The starting design is a 64-residue helical minibinder against a HigA-family addiction module antidote protein from Oxalobacteraceae.

Target: MRRMFNQPHPGSVLRAYFEGRSIAALARHIGMSRVTLQRIVNGAAGISPDMAYRLAAAFGTSPELWAGMQLQYDLHEAGKLERPVIERITA

Starting binder: MTRGELYSIAFWLQRLNNSEEKVEVEGRDVSEMTEEEIVEALEELYENDRETFEKLVKEVKKFI

The two are predicted to dock like this:
């Protein structure tokens, strides 16, 4: 039986890191397009490895925090899709 | 604890639960909680039951 919840997009975590700072101010600080940052916060775009390094520098985290959250979100969303049966390759 | 840090912990607790490891916060399955509810529960644990809070953080510290 499938579980009845979704993994949140890492954009919600990023939004919590703003702590009242504007998207425009953060975008200027890290040298990122404001539109791109807004899309990430809204869950419409993913966090690239380059952005993971920029966010890590800005917030004093590891880049693995951001890239890892994005990976887990992507795997969770991909896991919802139907696929044909794929036989395990054995040694 | 900053709000960002709490949300990071909540994200990874939900990820652990999605990997078929049952994760509970204050007796509730995290799959039945919103992100905000998990953060609020973590905040309460941080203030009122630091030992339980630290056990939950330990589960996800390697991802942060």

The binder lays its first helix across the target. Phe11 sits in the middle, among the target's Gln7, Pro8, Pro10, Val13, Met69 and Gln72. Beside it, Tyr7 covers target Val13 and Ala16, and Trp12 rests on target Gly68, Met69 and Gln72. From the second helix, Glu35 reaches target Pro8 and Ser12. All structures here are predicted, and each effect comes from comparing computed interfaces, not from measurement.

## Step 1: G4V

G4V is predicted to diminish binding. Gly4, early in the binder's first helix, only grazes target Val13, Ala16, Tyr17 and Glu19, and with valine the binder cannot be placed reliably. There may be too little room for a branched side chain, and glycine stays.

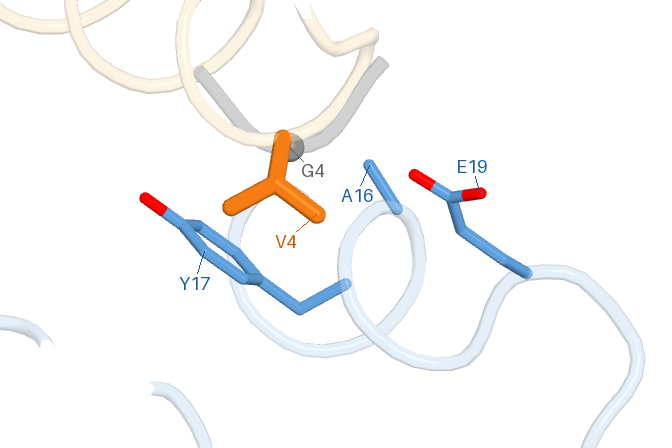
G4V overlaid on the earlier pose near target Ala16, Tyr17 and Glu19, with the old side chain gray, the new one orange and target residues blue. Here and below, any dashes link polar atoms that lie close in one sampled model; the text follows the consensus of the predictions, so the two can differ.

## Step 2: G4Y, S8F, W12V, S31V

With G4Y, S8F, W12V and S31V together, predicted binding is weaker and no convincing pose emerges. Large rings replace Gly4 and Ser8, the latter a hydrogen-bond partner of target Tyr17. Valines replace the broad Trp12 and the loop residue Ser31, which lay against target Phe5. Crowding and lost packing are both plausible causes, and the set is dropped.

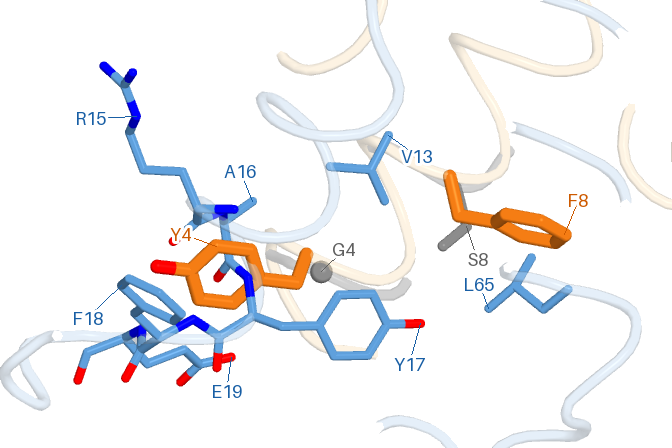
G4Y and S8F overlaid on the earlier pose, with target residues including Val13, Ala16, Tyr17 and Leu65.

## Step 3: Q14M

Q14M is predicted to boost binding and is kept. Both residues lie against target Pro8 from the first helix, but methionine's nonpolar chain probably suits the proline ring better than an amide does. Elsewhere, binder Asn18 gains a hydrogen bond to the backbone of target Phe5, while binder Ile64 lets go of target Ser62 and Leu65.

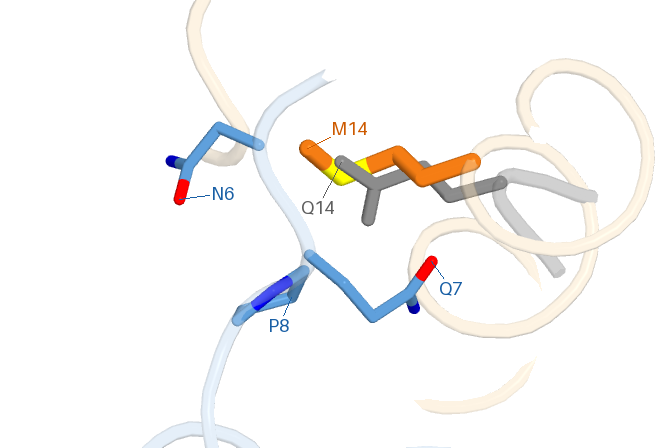
Q14M beside target Asn6, Gln7 and Pro8.

## Step 4: F11H, R15Y, N18Q, E20Y

Combining F11H, R15Y, N18Q and E20Y gives weaker predicted binding than the best design so far, which stands. His11 hydrogen-bonds to target Gln7 and Gln72 but packs less widely than phenylalanine. Tyr15 stays against target Gln72 without arginine's hydrogen bond, Gln18 shifts from target Phe5 to Met4, and loop position 20 remains off the interface.

Binder Trp12 also loses target Met69. The new polar contacts may not repay the lost central packing, though no single mutation can be blamed.

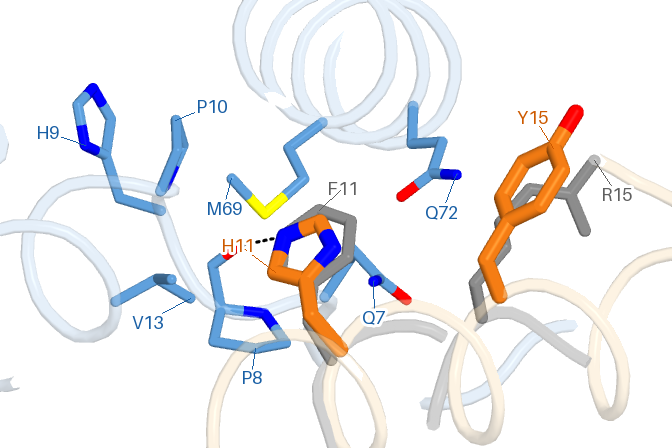
F11H and R15Y among target residues including Gln7, Pro8, Met69 and Gln72.

## Step 5: F11W

Predicted binding is much stronger with F11W, which joins Q14M in the best design so far. Tryptophan keeps all of phenylalanine's contacts and adds a hydrogen bond to the backbone of target Pro8. Its indole offers a broad ring and an NH donor, so it likely satisfies a polar group without sacrificing packing. Binder Ile64 also returns to target Ser62 and Leu65.

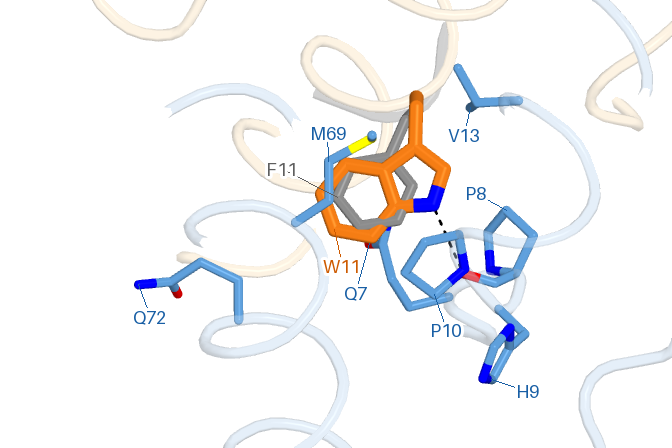
F11W with target Gln7, Pro8, His9, Pro10, Val13, Met69 and Gln72.

## Step 6: W11I, N18T, S31L, I64A

W11I, N18T, S31L and I64A are together predicted to diminish binding sharply, and none is kept. The variant has no dependable pose. Isoleucine lacks both the ring and the donor of Trp11, making it the natural suspect. However, the set also alters both binder residues lying on target Phe5, Asn18 and Ser31, and trims the terminal side chain that met target Leu65.

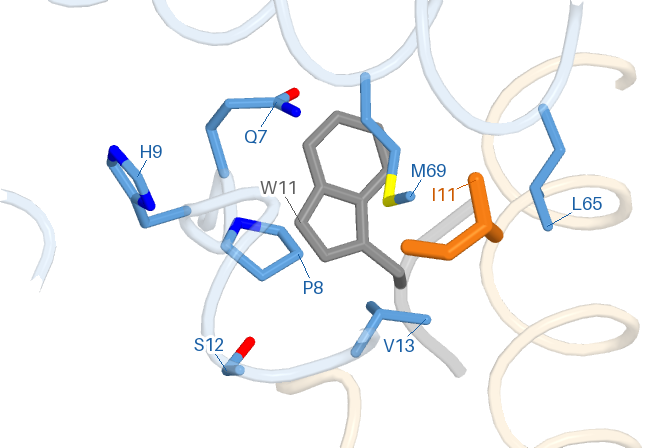
W11I with target residues including Gln7, Pro8, Val13 and Met69.

## Step 7: R15F

R15F makes predicted binding stronger and is carried forward. Arginine, one helical turn from Trp11, packed against target Gln7 and Gln72 and hydrogen-bonded to the latter. Phenylalanine retains only the Gln72 packing and the position's backbone hydrogen bond to Gln7. The contacts alone do not explain the gain, but a rigid, neutral ring may cost less to bury than a flexible, charged chain.

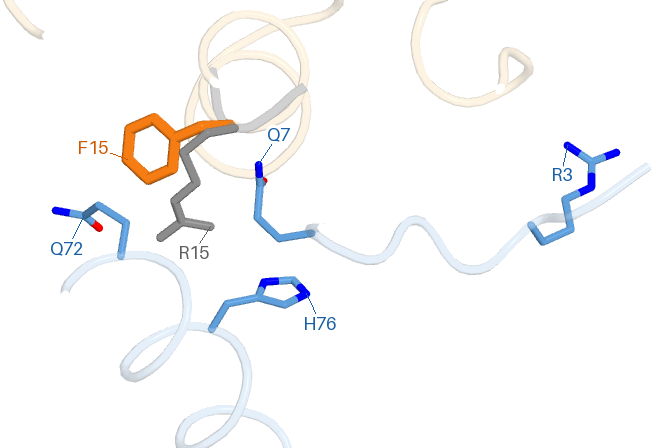
R15F near target Arg3, Gln7, Gln72 and His76.

## Step 8: G4L, W12S, N18Q, E35S

After G4L, W12S, N18Q and E35S, predicted binding is far weaker and the binder's placement becomes uncertain. Serine can hardly replace Trp12 over target Gly68, Met69 and Gln72, and may be too short to reach target Ser12 as Glu35 did. Leucine adds bulk at position 4, while glutamine lengthens a partner of target Gln7. Any of these could contribute, and all are discarded.

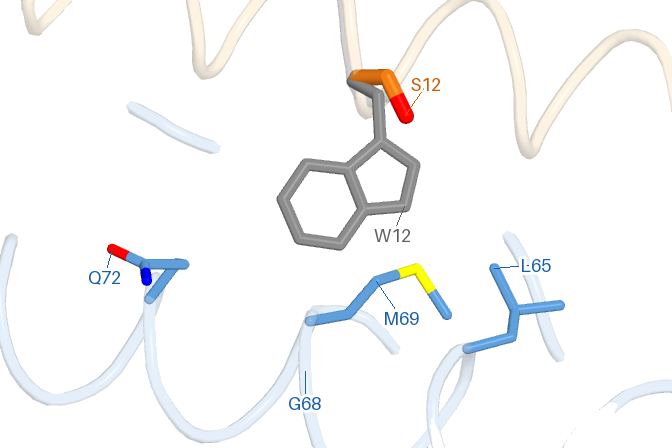
W12S overlaid on the earlier pose, with target Leu65, Gly68, Met69 and Gln72.

## Step 9: T2S

T2S leaves predicted binding about the same and is not adopted. Thr2, in the binder's opening loop, has no lasting target contact, and serine only brushes target Glu19. Binder Arg3 stops packing against that glutamate, at no apparent cost.

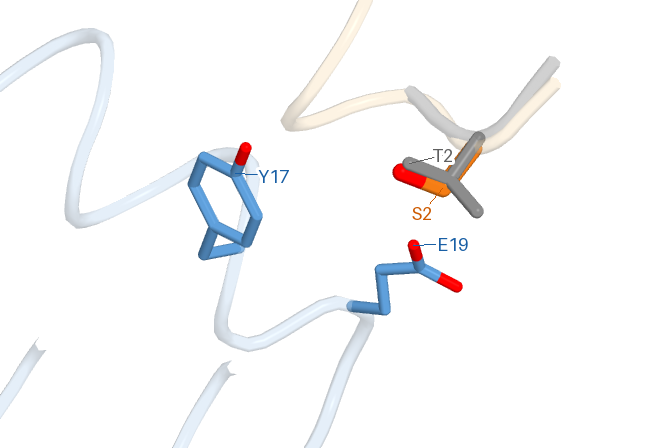
T2S near target Tyr17 and Glu19.

## Step 10: E35L

Predicted binding is essentially unchanged by E35L, so glutamate stays. Leucine still rests on target Pro8 but cannot hydrogen-bond to target Ser12. Either that bond is worth little, or nonpolar packing compensates for it.

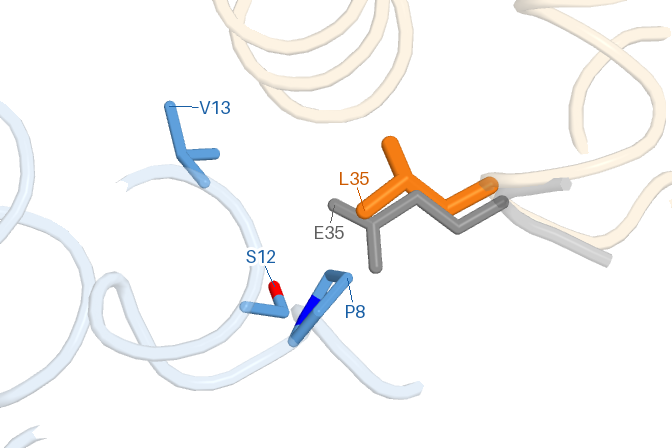
E35L beside target Pro8, Ser12 and Val13.

## Step 11: Y7I, M14E, F15V, V30L

The set Y7I, M14E, F15V and V30L is predicted to diminish binding greatly and is rejected. No trustworthy pose remains. The rings covering target Val13, Ala16 and Gln72 give way to smaller, beta-branched residues, and a charge replaces methionine beside target Pro8. These changes seem likelier causes than the one at binder Val30, a loop residue outside the interface.

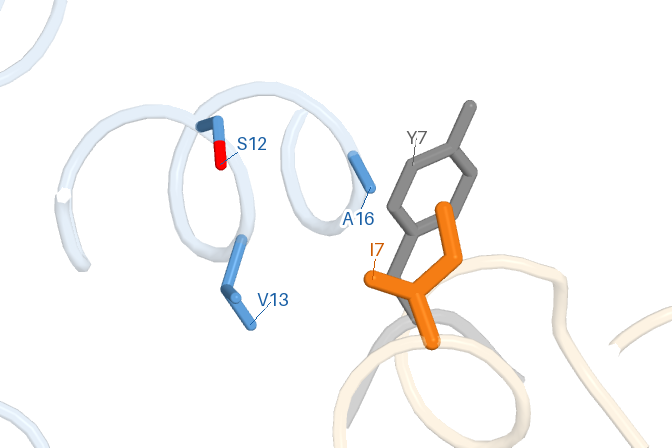
Y7I with target Ser12, Val13 and Ala16.

## Step 12: S19Q

S19Q makes no real difference to predicted binding, and serine remains. Neither side chain holds a target contact from this spot at the end of the first helix, which fits the neutral result.

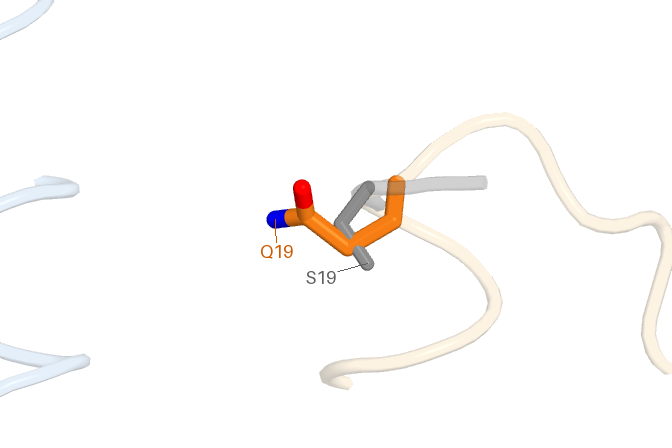
S19Q, with no target residue close enough to draw.

## Step 13: E32Q

With E32Q, predicted binding holds level, and the mutation is set aside. Binder loop residue Glu32 only skims target Met1, and glutamine makes no persistent contact, so this charge seems unimportant. Binder Arg3 again loses its packing on target Glu19.

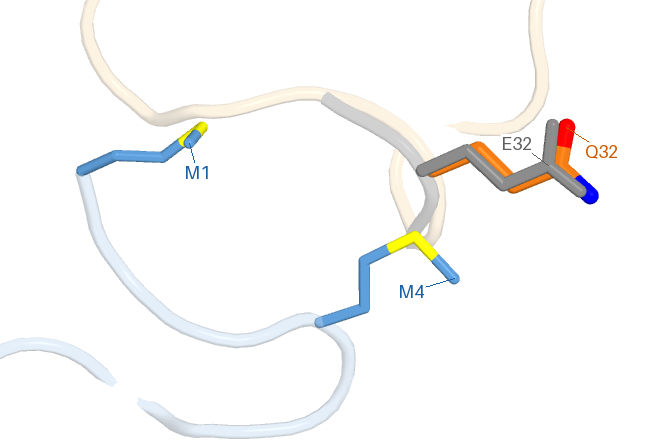
E32Q near target Met1 and Met4.

## Step 14: G4S

G4S weakens predicted binding, so Gly4 is retained. Where glycine hardly touched, serine packs against target Tyr17 and hydrogen-bonds to target Glu19 and the Ala16 backbone. Yet binder Tyr7 loses target Val13, and binder Arg3 comes off target Glu19. Even a small side chain may nudge the helix out of place, a reading consistent with the larger residues tried here.

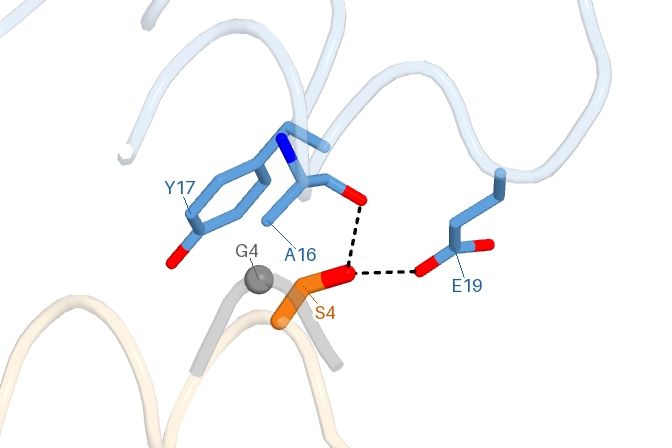
G4S against target Ala16, Tyr17 and Glu19.

## Step 15: S8A

S8A has little effect on predicted binding and is not kept. Ser8 initially hydrogen-bonded to target Tyr17, but in the best design so far it lies against target Leu65. Alanine does the same, suggesting the hydroxyl is dispensable. Binder Asn18 gains a hydrogen bond to the backbone of target Asn6 without evident benefit.

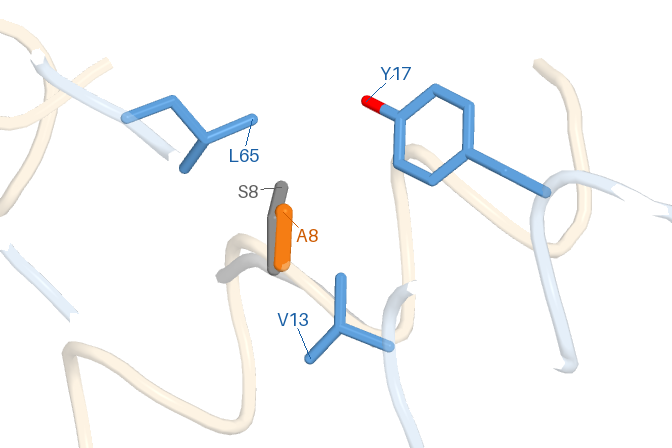
S8A with target Val13, Tyr17 and Leu65.

## Step 16: T2S, S19Q, V39A, L56H

Together, T2S, S19Q, V39A and L56H are predicted to boost binding, and all four are carried forward. Ser2 lightly touches target Tyr17 and Glu19, and Gln19 grazes the target's Arg3. Ala39 and His56, in the second and third helices, make no steady target contact. The binder's own Arg3 gains packing on target Ala16.

T2S and S19Q were each neutral alone, so the gain may come from the other two or from the combination. The contacts do not settle it.

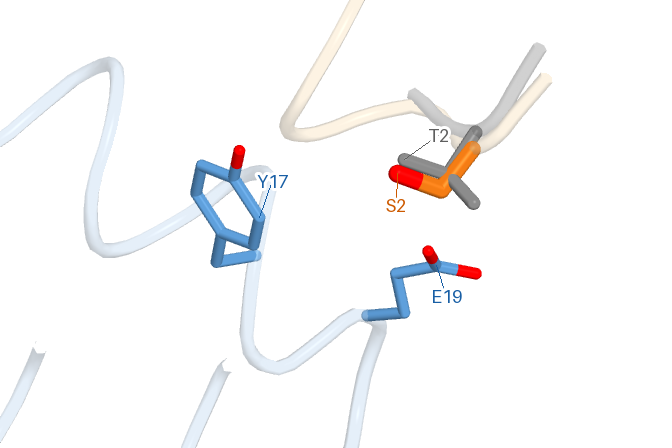
T2S beside target Tyr17 and Glu19.

## Step 17: S8A

On this updated background, S8A again leaves predicted binding about where it was. Either small residue fits against target Leu65, and serine stays.

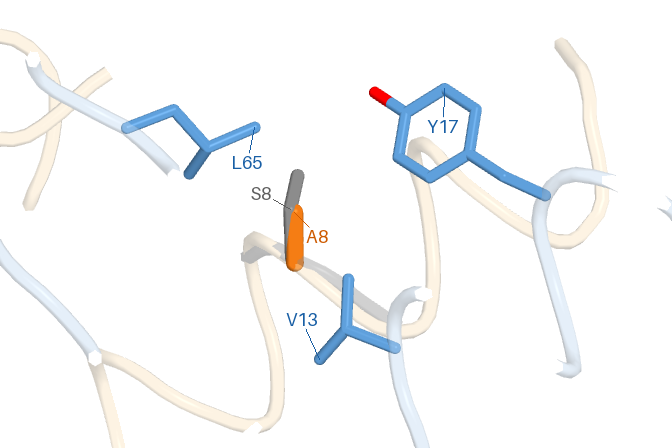
S8A near target Val13, Tyr17 and Leu65.

## Step 18: E20G, E44R, V57Y, I64L

Predicted binding is stronger with E20G, E44R, V57Y and I64L, and the set is kept. Positions 20 (loop), 44 (second helix) and 57 (third helix) stay off the interface, while Leu64 preserves isoleucine's backbone hydrogen bond to target Ser62. Binder Asn18 gains a bond to the backbone of target Asn6, but that also appeared in neutral step 15, so the improvement has no clear explanation.

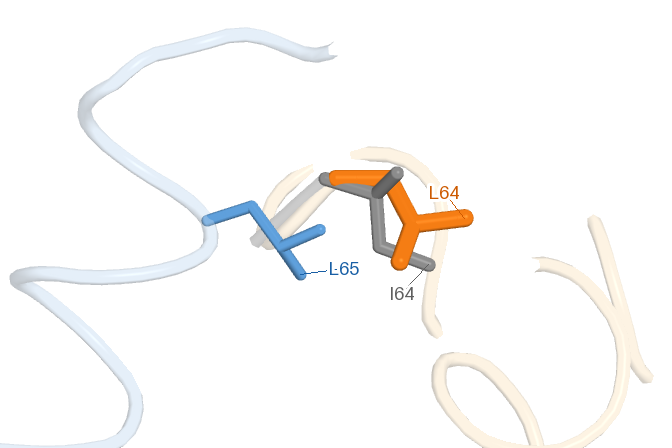
I64L beside target Leu65.

## What the predictions favor

The design from step 18 is the overall best, with a confidently modelled interface and far stronger predicted binding than the start.

Final binder: MSRGELYSIAWWLMFLNNQGEKVEVEGRDVSEMTEEEIAEALERLYENDRETFEKHYKEVKKFL

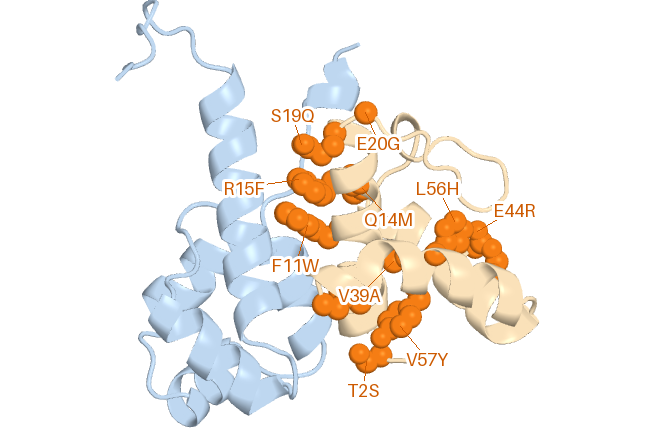
The whole final complex, with the target pale blue, the binder pale orange and side chains that differ from the start as orange spheres.

The predictions favor a helix with a largely aromatic face. Its center is Trp11, which packs among target Gln7, Pro8, Val13, Met69 and Gln72 and hydrogen-bonds to the Pro8 backbone. Single mutations also support nonpolar Met14 on target Pro8 and Phe15 on target Gln72. Binder Tyr7 and Trp12 look worth keeping as large rings, although they were only replaced alongside other residues.

Polar contacts line the edge: binder Arg3 forms a salt bridge with target Glu19, Asn18 bonds to target Asn6 and Gln7, and the Leu64 backbone bonds to target Ser62. Their individual worth is untested. Binder position 8 accepts serine or alanine, and position 35 glutamate or leucine.

The predictions argue against replacing binder Gly4, shrinking the central aromatics, or giving up packing for extra hydrogen bonds.